Nanobody designs against an HxlR family transcriptional regulator

The target was an HxlR family transcriptional regulator from the bacterial candidate phyla, possibly a single domain of it.

Target sequence: MKKNKCPLQEFCNELGGKWNLVILWHLTEEQTGFNDLKKTIGPISAKVLSEKLKSLKKNRLITRKTLRGNPPHVKYELTKKGQSLLPIIKILHDWGDKNL

Starting nanobody: QVQLVESGGGSVQAGGSLRLSCVASGDTSSLKVLGWFRQAPGKEREGVAALTSDQRSTYYADSVKGRFTVSLDNAKNTVYLQMNSLKPEDTALYYCAAVGNSIKPQYLPLLIDYWGQGTQVTVSA

Backbone model:
């Protein structure tokens, strides 16, 4: 038996929390790893950011790359699927800027 | 509050070169990423090249890497697209584009605040 689902409800279930779209938006900015990303976002805890990044990776919206160096560091990038959300996030951002 | 005006388009034979210019005016200090799009007849508009206003990061579409170079002259508020080794498939209307957010230039094609009117490039075989 196939589940009946509203695609917007599914979107909200997967991406509706406080931080998911905000994280994806800030991943479009230059950052030098987890701590810089956390600083840029602001009031998010390290635990919540880590949990959200793992979830976004599981949903194939981002990739996590360990870059060689001394010390090694992590880089997060948007996948093609994640990038397909950027126009939508931009619309939400601009609507929020104008109306809120 | 920002206007973008392109120039430098024209007709050229395959293998030739053109240099496009885009002059920005208005509140240009707010611009963080600038670049070029193109739209061929019957196709969707696509990103071509972009760079950050501090010129530390650039993006090129795979189809133009090694042939096109994007650059910025901050003193003239002008972004350039140097197009070398032109092919007939490069024929398109070329648009200047910009955004006021500090983003990686590879995301400019998805996050546009300002568009120019376009300048035509025609490459004959």

The site on the target comprised helical Trp25, Leu27 and Thr28, the loop from Glu29 to Gln31, strand residues Tyr76 to Leu78, and helical Gln83, Leu86, Pro87 and Lys90. Numbering is sequential along each chain and follows no antibody scheme. All edits were to the binder, in its CDR3 loop unless noted. The structures were generated by a model, and the effects on binding were computed from them rather than measured.

1. The first design combined Val99Ile, Asn101Ser and Ile112Val. Val99 had made no steady target contact, Asn101 had rested on target Trp25, and Ile112 had grazed target Lys90. Predicted affinity was lower than for the starting nanobody. No reliable bound structure emerged, so the loss could not be traced to any one edit.

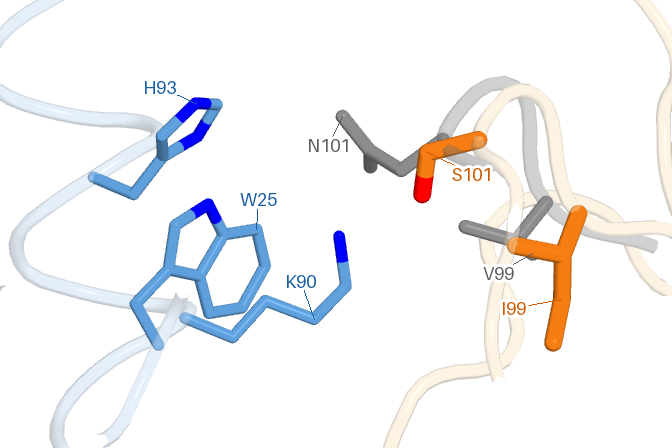
Asn101Ser and Val99Ile are shown with old side chains in gray, new ones in orange, and target Trp25, Lys90 and His93 in blue. Only one of the repeated predictions is pictured each time, with dashes for its possible hydrogen bonds; some don't hold up in repeat predictions, and the text doesn't count them.

2. Leu111Gly removed a side chain that had lain against target Trp25, Thr28, Leu86 and Lys90. The edit was predicted to be harmful. The model could not place the binder with confidence, perhaps because glycine left this largely nonpolar patch uncovered and loosened the loop.

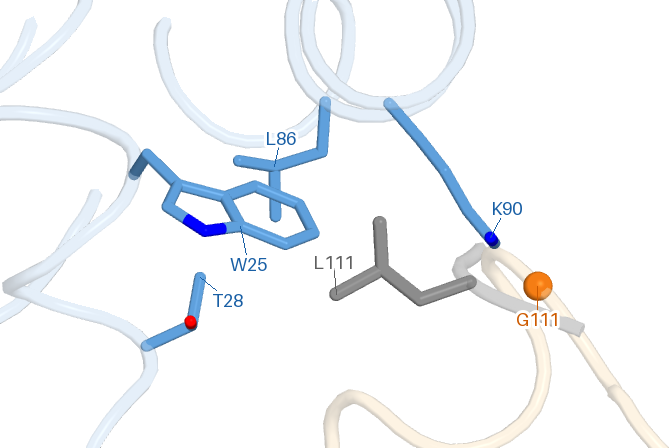
Leu111Gly is shown with target Trp25, Thr28, Leu86 and Lys90.

3. Ile103Asn put a polar amide where isoleucine had packed against target Thr28. This design was predicted to bind more weakly than the start. Its placement was uncertain, but asparagine would plausibly be a poorer partner for the threonine's methyl group.

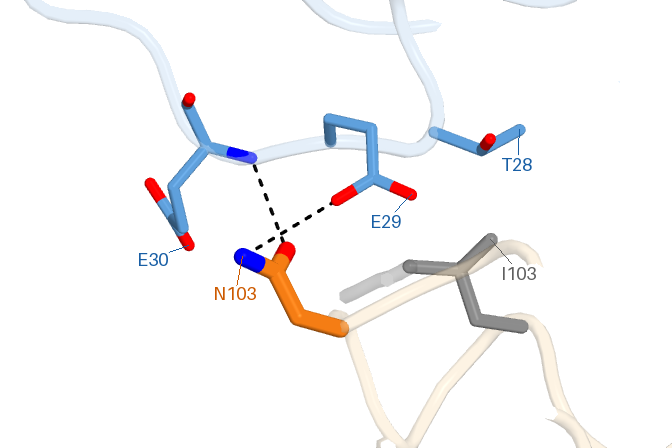
Ile103Asn appears beside target Thr28, Glu29 and Glu30.

4. Ser57Pro, in CDR2, was paired with Asp113Lys. Ser57 had brushed target Glu30, while Asp113 had formed a salt bridge with target Lys90 and sat near the like charge of target Asp94. The pair was expected to reduce affinity. No dependable pose resulted. Repulsion from Lys90 was one possible cause, and a CDR2 backbone constrained by proline was another.

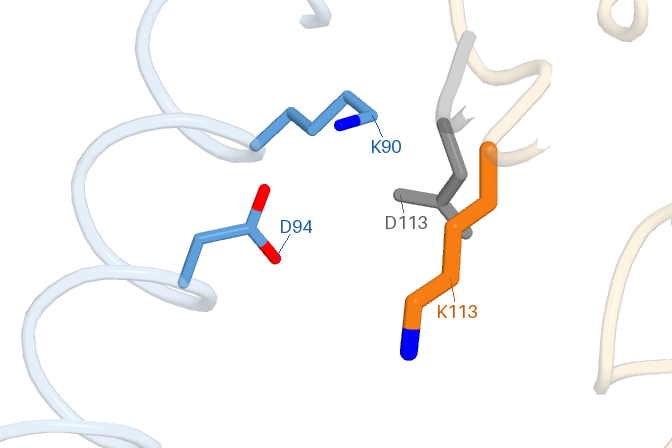
Asp113Lys is drawn with target Lys90 and Asp94.

5. Tyr107Ser replaced a ring that had touched target Thr28, Leu78, Gln83 and Leu86. By the model, this design was less likely to bind, and it had no well-defined position on the target. Serine retained a hydroxyl but presumably lacked the reach and surface to span the helices and strand.

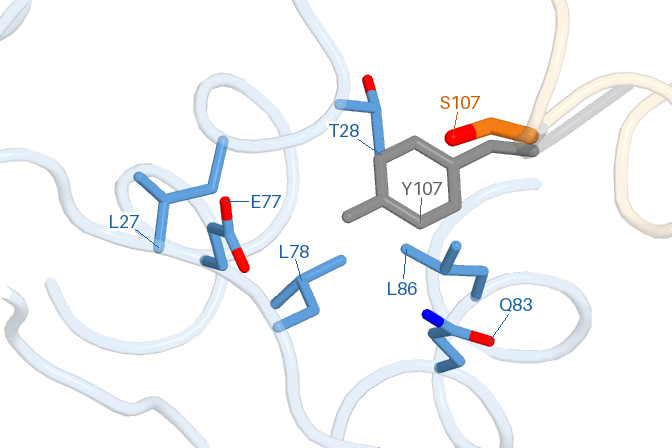
Tyr107Ser is shown among target Thr28, Leu78, Gln83 and Leu86.

6. Lys104Asn and Tyr107Thr came together. Lys104 had lain along target Thr28, Glu29 and Glu30, with a hydrogen bond between its backbone and that of Thr28. Tyr107 had covered target Thr28, Leu78, Gln83 and Leu86. Predicted affinity was lower, and the complex could not be modelled reliably. Losing the ring, the positive charge beside the glutamates, or both could have been responsible.

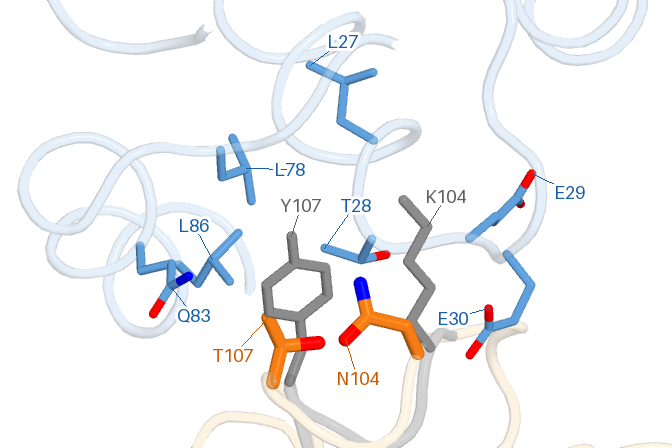
Lys104Asn and Tyr107Thr appear with target Thr28, Glu29, Glu30, Leu78, Gln83 and Leu86.

7. Asn101Lys, Tyr107Asn and Leu111Val changed, respectively, a contact with target Trp25, the ring beside target Leu78, and the leucine between target Trp25 and Leu86. The combination was predicted to be harmful. No trustworthy contacts could be read. Reduced nonpolar surface at 107 and 111 was a reasonable explanation, though the edits were not separated.

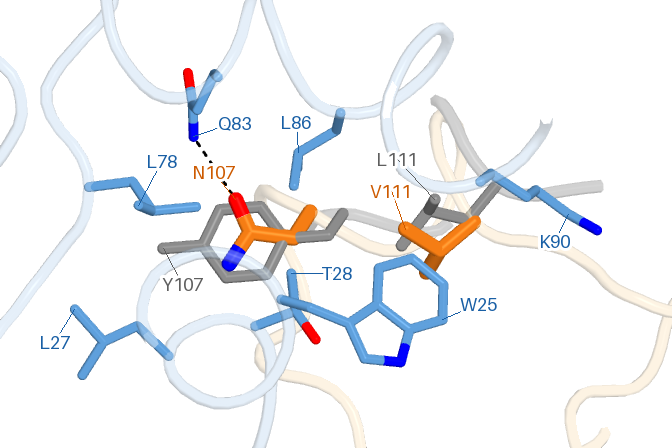
Tyr107Asn and Leu111Val are shown with target Trp25, Thr28, Leu78, Leu86 and Lys90.

8. Leu111Ser placed a small polar residue where leucine had met target Trp25, Thr28, Leu86 and Lys90. The edit was expected to reduce affinity, and the starting nanobody remained the best design so far. As with glycine, the model found no convincing pose, suggesting that this position needed hydrophobic bulk.

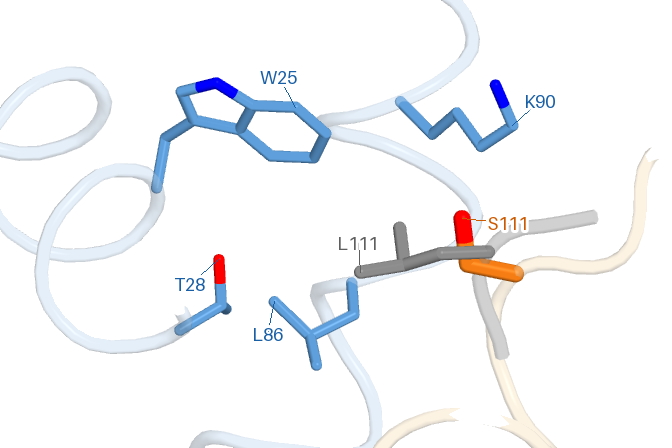
Leu111Ser is drawn beside target Trp25, Thr28, Leu86 and Lys90.

9. Leu111Ile moved the branch point of the same side chain, which had contacted target Trp25, Thr28, Leu86 and Lys90. Predicted affinity was higher, and this became the best design so far. Ile111 packed against Trp25 and Lys90. It preserved the hydrophobic bulk that glycine and serine lacked, but its contacts did not explain the advantage over leucine.

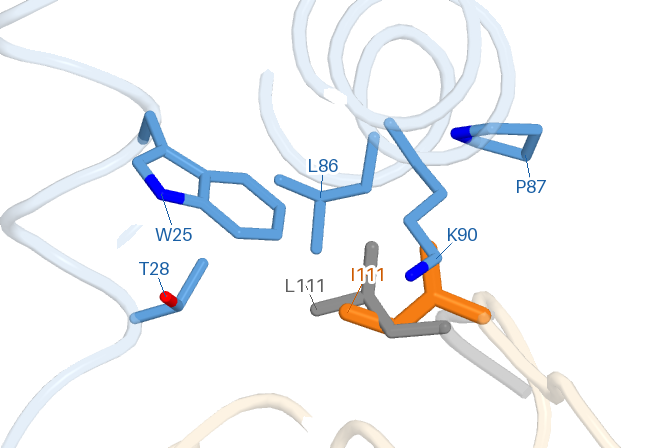
Leu111Ile is shown with target Trp25, Thr28, Leu86, Pro87 and Lys90.

10. Asn101Ile, Lys104Leu and Leu110Lys were made on the Ile111 design. There, Asn101 had touched target Trp25 and hydrogen-bonded to target Lys90. Lys104 had held target Thr28 backbone to backbone and lain along Glu29 and Glu30, and Leu110 had met target Gln83 and Leu86. The result was predicted to bind more weakly, with no secure placement. Any of the edits could have contributed, since they removed a hydrogen-bonding amide, took a positive charge from an acidic neighborhood, and put one beside a target leucine.

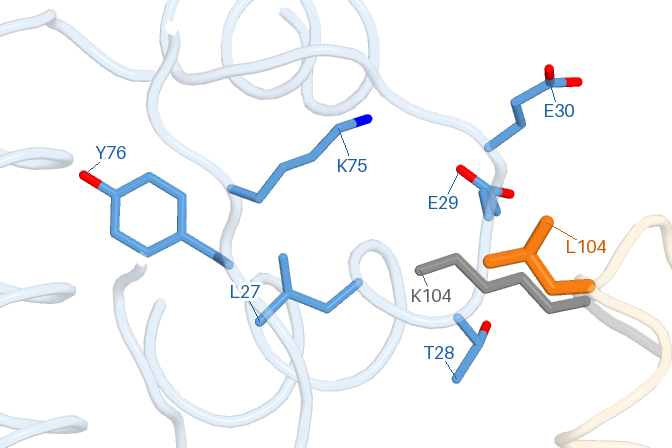
Lys104Leu appears with target Leu27, Thr28, Glu29, Glu30, Lys75 and Tyr76.

11. Ile112Ala and Asp113Gly shortened adjacent residues. Ile112 had lacked a steady target contact, while Asp113 had paired with target Lys90 near target Asp94. Together the edits were expected to enhance affinity, and both were carried forward. Neither new residue held a steady contact, and binder Asn101 also lost its hydrogen bond to Lys90. Relief of repulsion from Asp94 or a freer loop might have outweighed these losses, but the contacts gave no clear explanation.

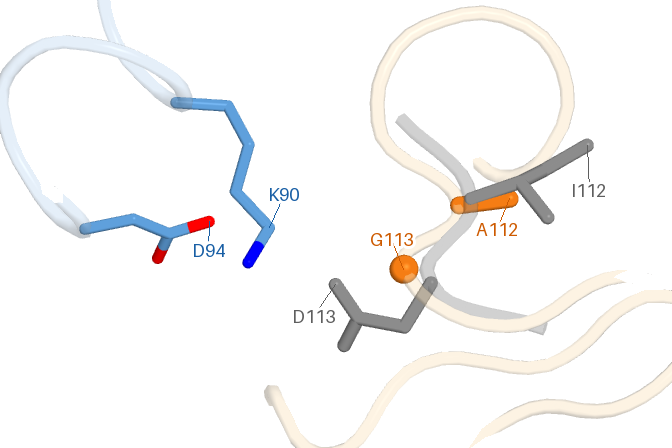
Asp113Gly and Ile112Ala are shown with target Lys90 and Asp94.

12. The next design added Asn101His, Pro109Val and Leu110Trp. Asn101 had leaned on target Trp25, Pro109 had no steady partner, and Leu110 had touched target Gln83, Leu86 and Pro87. It was predicted to bind more tightly and became the best design so far. Trp110 lay against Leu86 and Pro87, while His101 and Val109 made no steady contact. Elsewhere, binder Lys104 gained hydrogen bonds to the backbone of target Leu27 and Tyr76 and was no longer near the like charge of target Lys75. Binder Tyr107 gained a hydrogen bond to the backbone of target Leu78. The edits may jointly have seated the loop so that unchanged residues fitted better.

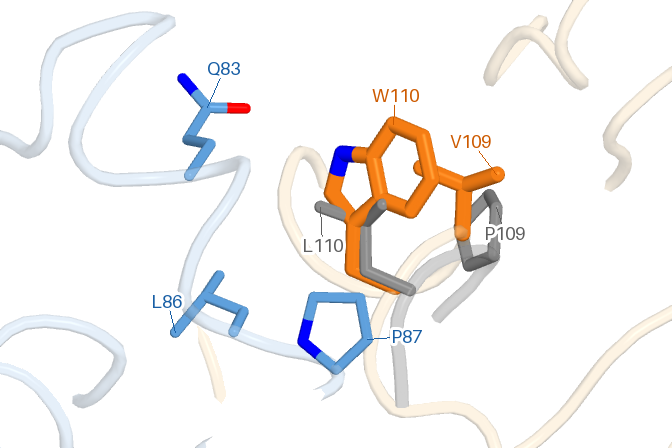
Leu110Trp and Pro109Val are drawn with target Gln83, Leu86 and Pro87.

13. Ser57Thr, in CDR2, accompanied Ile103Ala and Ile111Lys. Ser57 had skimmed target Glu30, Ile103 had rested on target Thr28, and Ile111 by then lay against target Thr28, Leu86 and Lys90. The model rated this design less likely to bind, and it was set aside. Thr57 had no steady contact, and Ala103 only grazed target Thr28, Glu29 and Glu30. Lys111 touched target Trp25, packed against and hydrogen-bonded to Thr28, and formed a salt bridge with Glu29. Binder Trp110 also reached Trp25, but binder Tyr107 lost its bond to the target Leu78 backbone. The new polar contacts apparently did not repay that loss, the thinner packing at 103, or the cost of drawing lysine out of water.

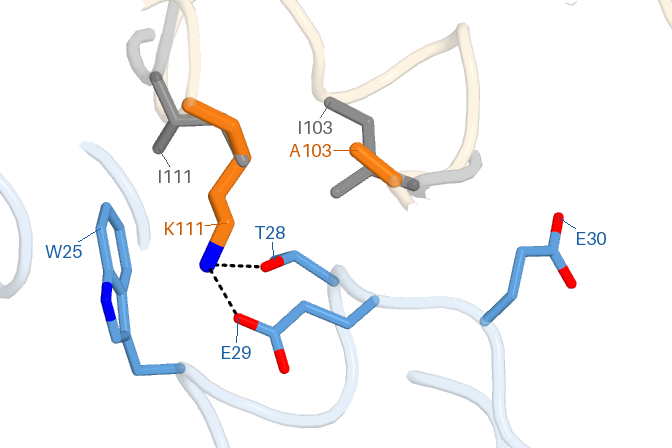
Ile111Lys and Ile103Ala are shown with target Trp25, Thr28, Glu29 and Glu30, with the old binder laid onto the new pose.

14. Ile111Leu and Gly113Asp restored two starting residues in design 12. Ile111 had contacted target Thr28, Leu86 and Lys90, whereas Gly113 had no steady partner. The pair was predicted to be helpful and was kept. Leu111 packed against Thr28 and Lys90, and Asp113 regained the salt bridge with Lys90, this time without a close approach to target Asp94. That may have made the bridge more valuable in the altered loop, although neither edit was isolated. The opposite edits had been favored in designs 9 and 11, suggesting that these preferences depended on neighboring residues.

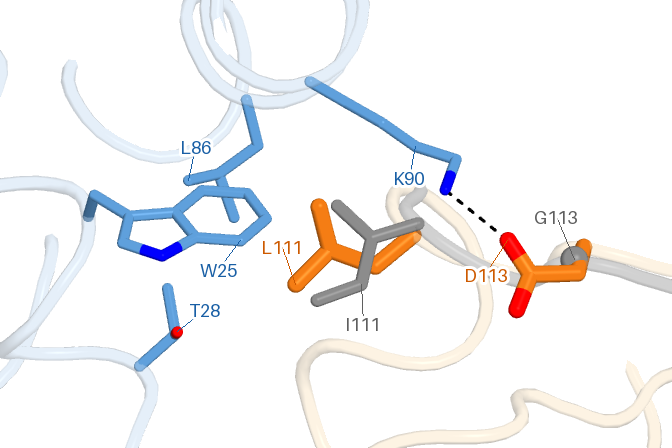
Ile111Leu and Gly113Asp appear beside target Trp25, Thr28, Leu86 and Lys90.

15. Pro105Ile and Asp113Arg replaced a proline that had lightly touched target Glu30 and the aspartate paired with target Lys90. Predicted affinity was much lower than for the best design so far. Neither new residue engaged the target steadily, and binder Leu111 traded its contact with Lys90 for one with target Trp25. The charge reversal probably turned attraction into repulsion, and losing proline may also have relaxed a useful loop shape.

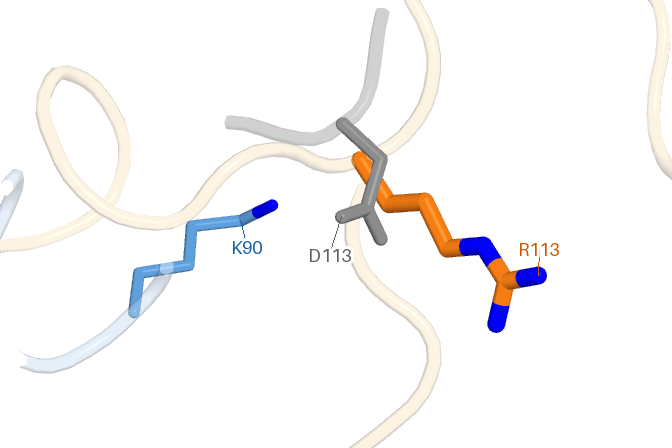
Asp113Arg is shown with target Lys90.

16. His101Phe and Asp113Pro were also made on design 14, where His101 had rested on target Trp25 and Asp113 had bridged to target Lys90. They were expected to reduce affinity and were not kept. Phe101 touched both Trp25 and Lys90, while Pro113 had no lasting contact. Because a design with glycine at 113 had fared well without the salt bridge, backbone restriction by proline or the change at 101 may have mattered too.

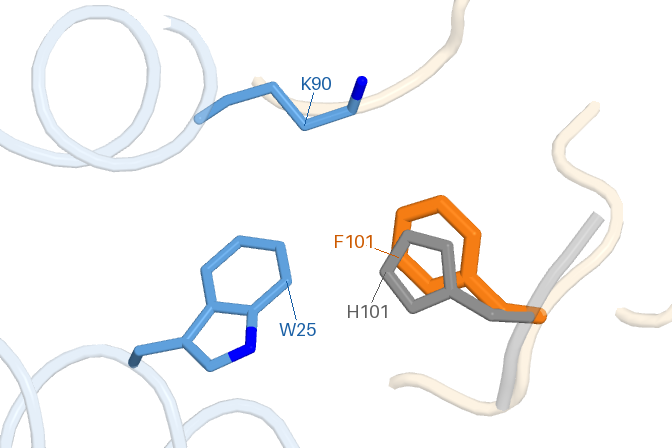
His101Phe is drawn with target Trp25 and Lys90.

17. Tyr107Val replaced the tyrosine that had packed against target Thr28, Leu78, Gln83 and Leu86 and hydrogen-bonded to the Leu78 backbone. This design was predicted to bind far more weakly. Val107 still touched Gln83 and Leu86 but reached neither Thr28 nor Leu78. Taken with the serine result, this suggested that neither a small nonpolar group nor a short hydroxyl could replace a long ring with a polar tip.

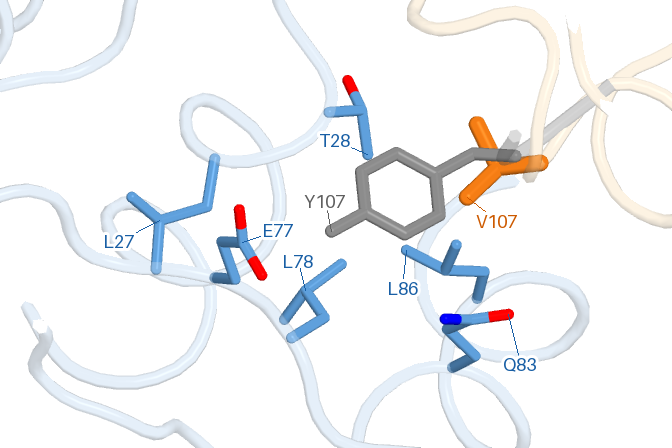
Tyr107Val is shown among target Thr28, Leu78, Gln83 and Leu86.

Design 14 was the best overall, differing from the start by Asn101His, Pro109Val, Leu110Trp and Ile112Ala. Its predicted affinity was much higher than that of the starting nanobody, and its interface was modelled with moderate confidence.

Final nanobody: QVQLVESGGGSVQAGGSLRLSCVASGDTSSLKVLGWFRQAPGKEREGVAALTSDQRSTYYADSVKGRFTVSLDNAKNTVYLQMNSLKPEDTALYYCAAVGHSIKPQYLVWLADYWGQGTQVTVSA

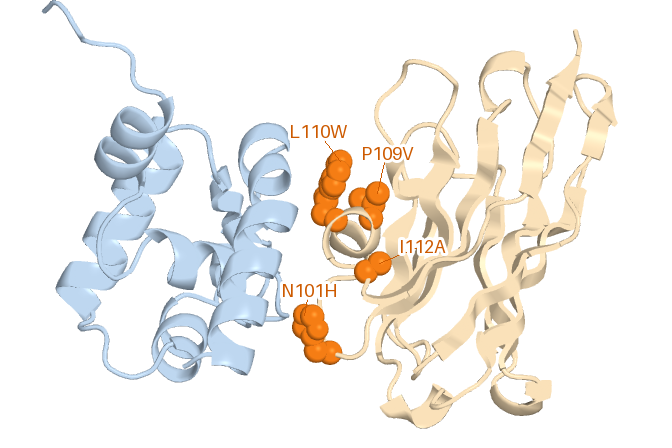
The whole final complex is shown with the target in pale blue, the binder in pale orange, and side chains that differ from the start as orange spheres.

Against this target, the predictions favored a CDR3 that covered the nonpolar surface of the helices and hydrogen-bonded to nearby target backbone. The clearest preferences, supported by single edits, were for tyrosine at binder position 107, reaching target Thr28 and Leu78; leucine or isoleucine at 111, beside target Lys90; and isoleucine over asparagine at 103.

With less certainty, because the edits came in groups, the predictions favored lysine at binder position 104 along the target's acidic loop, tryptophan at 110 over target Leu86 and Pro87, and histidine at 101 beside target Trp25. Aspartate at 113 suited target Lys90 in the final loop, though an earlier design had improved without it. The predictions argued against shrinking 107 or placing a tiny or polar residue at 111 and, more tentatively, against a positive charge at 113.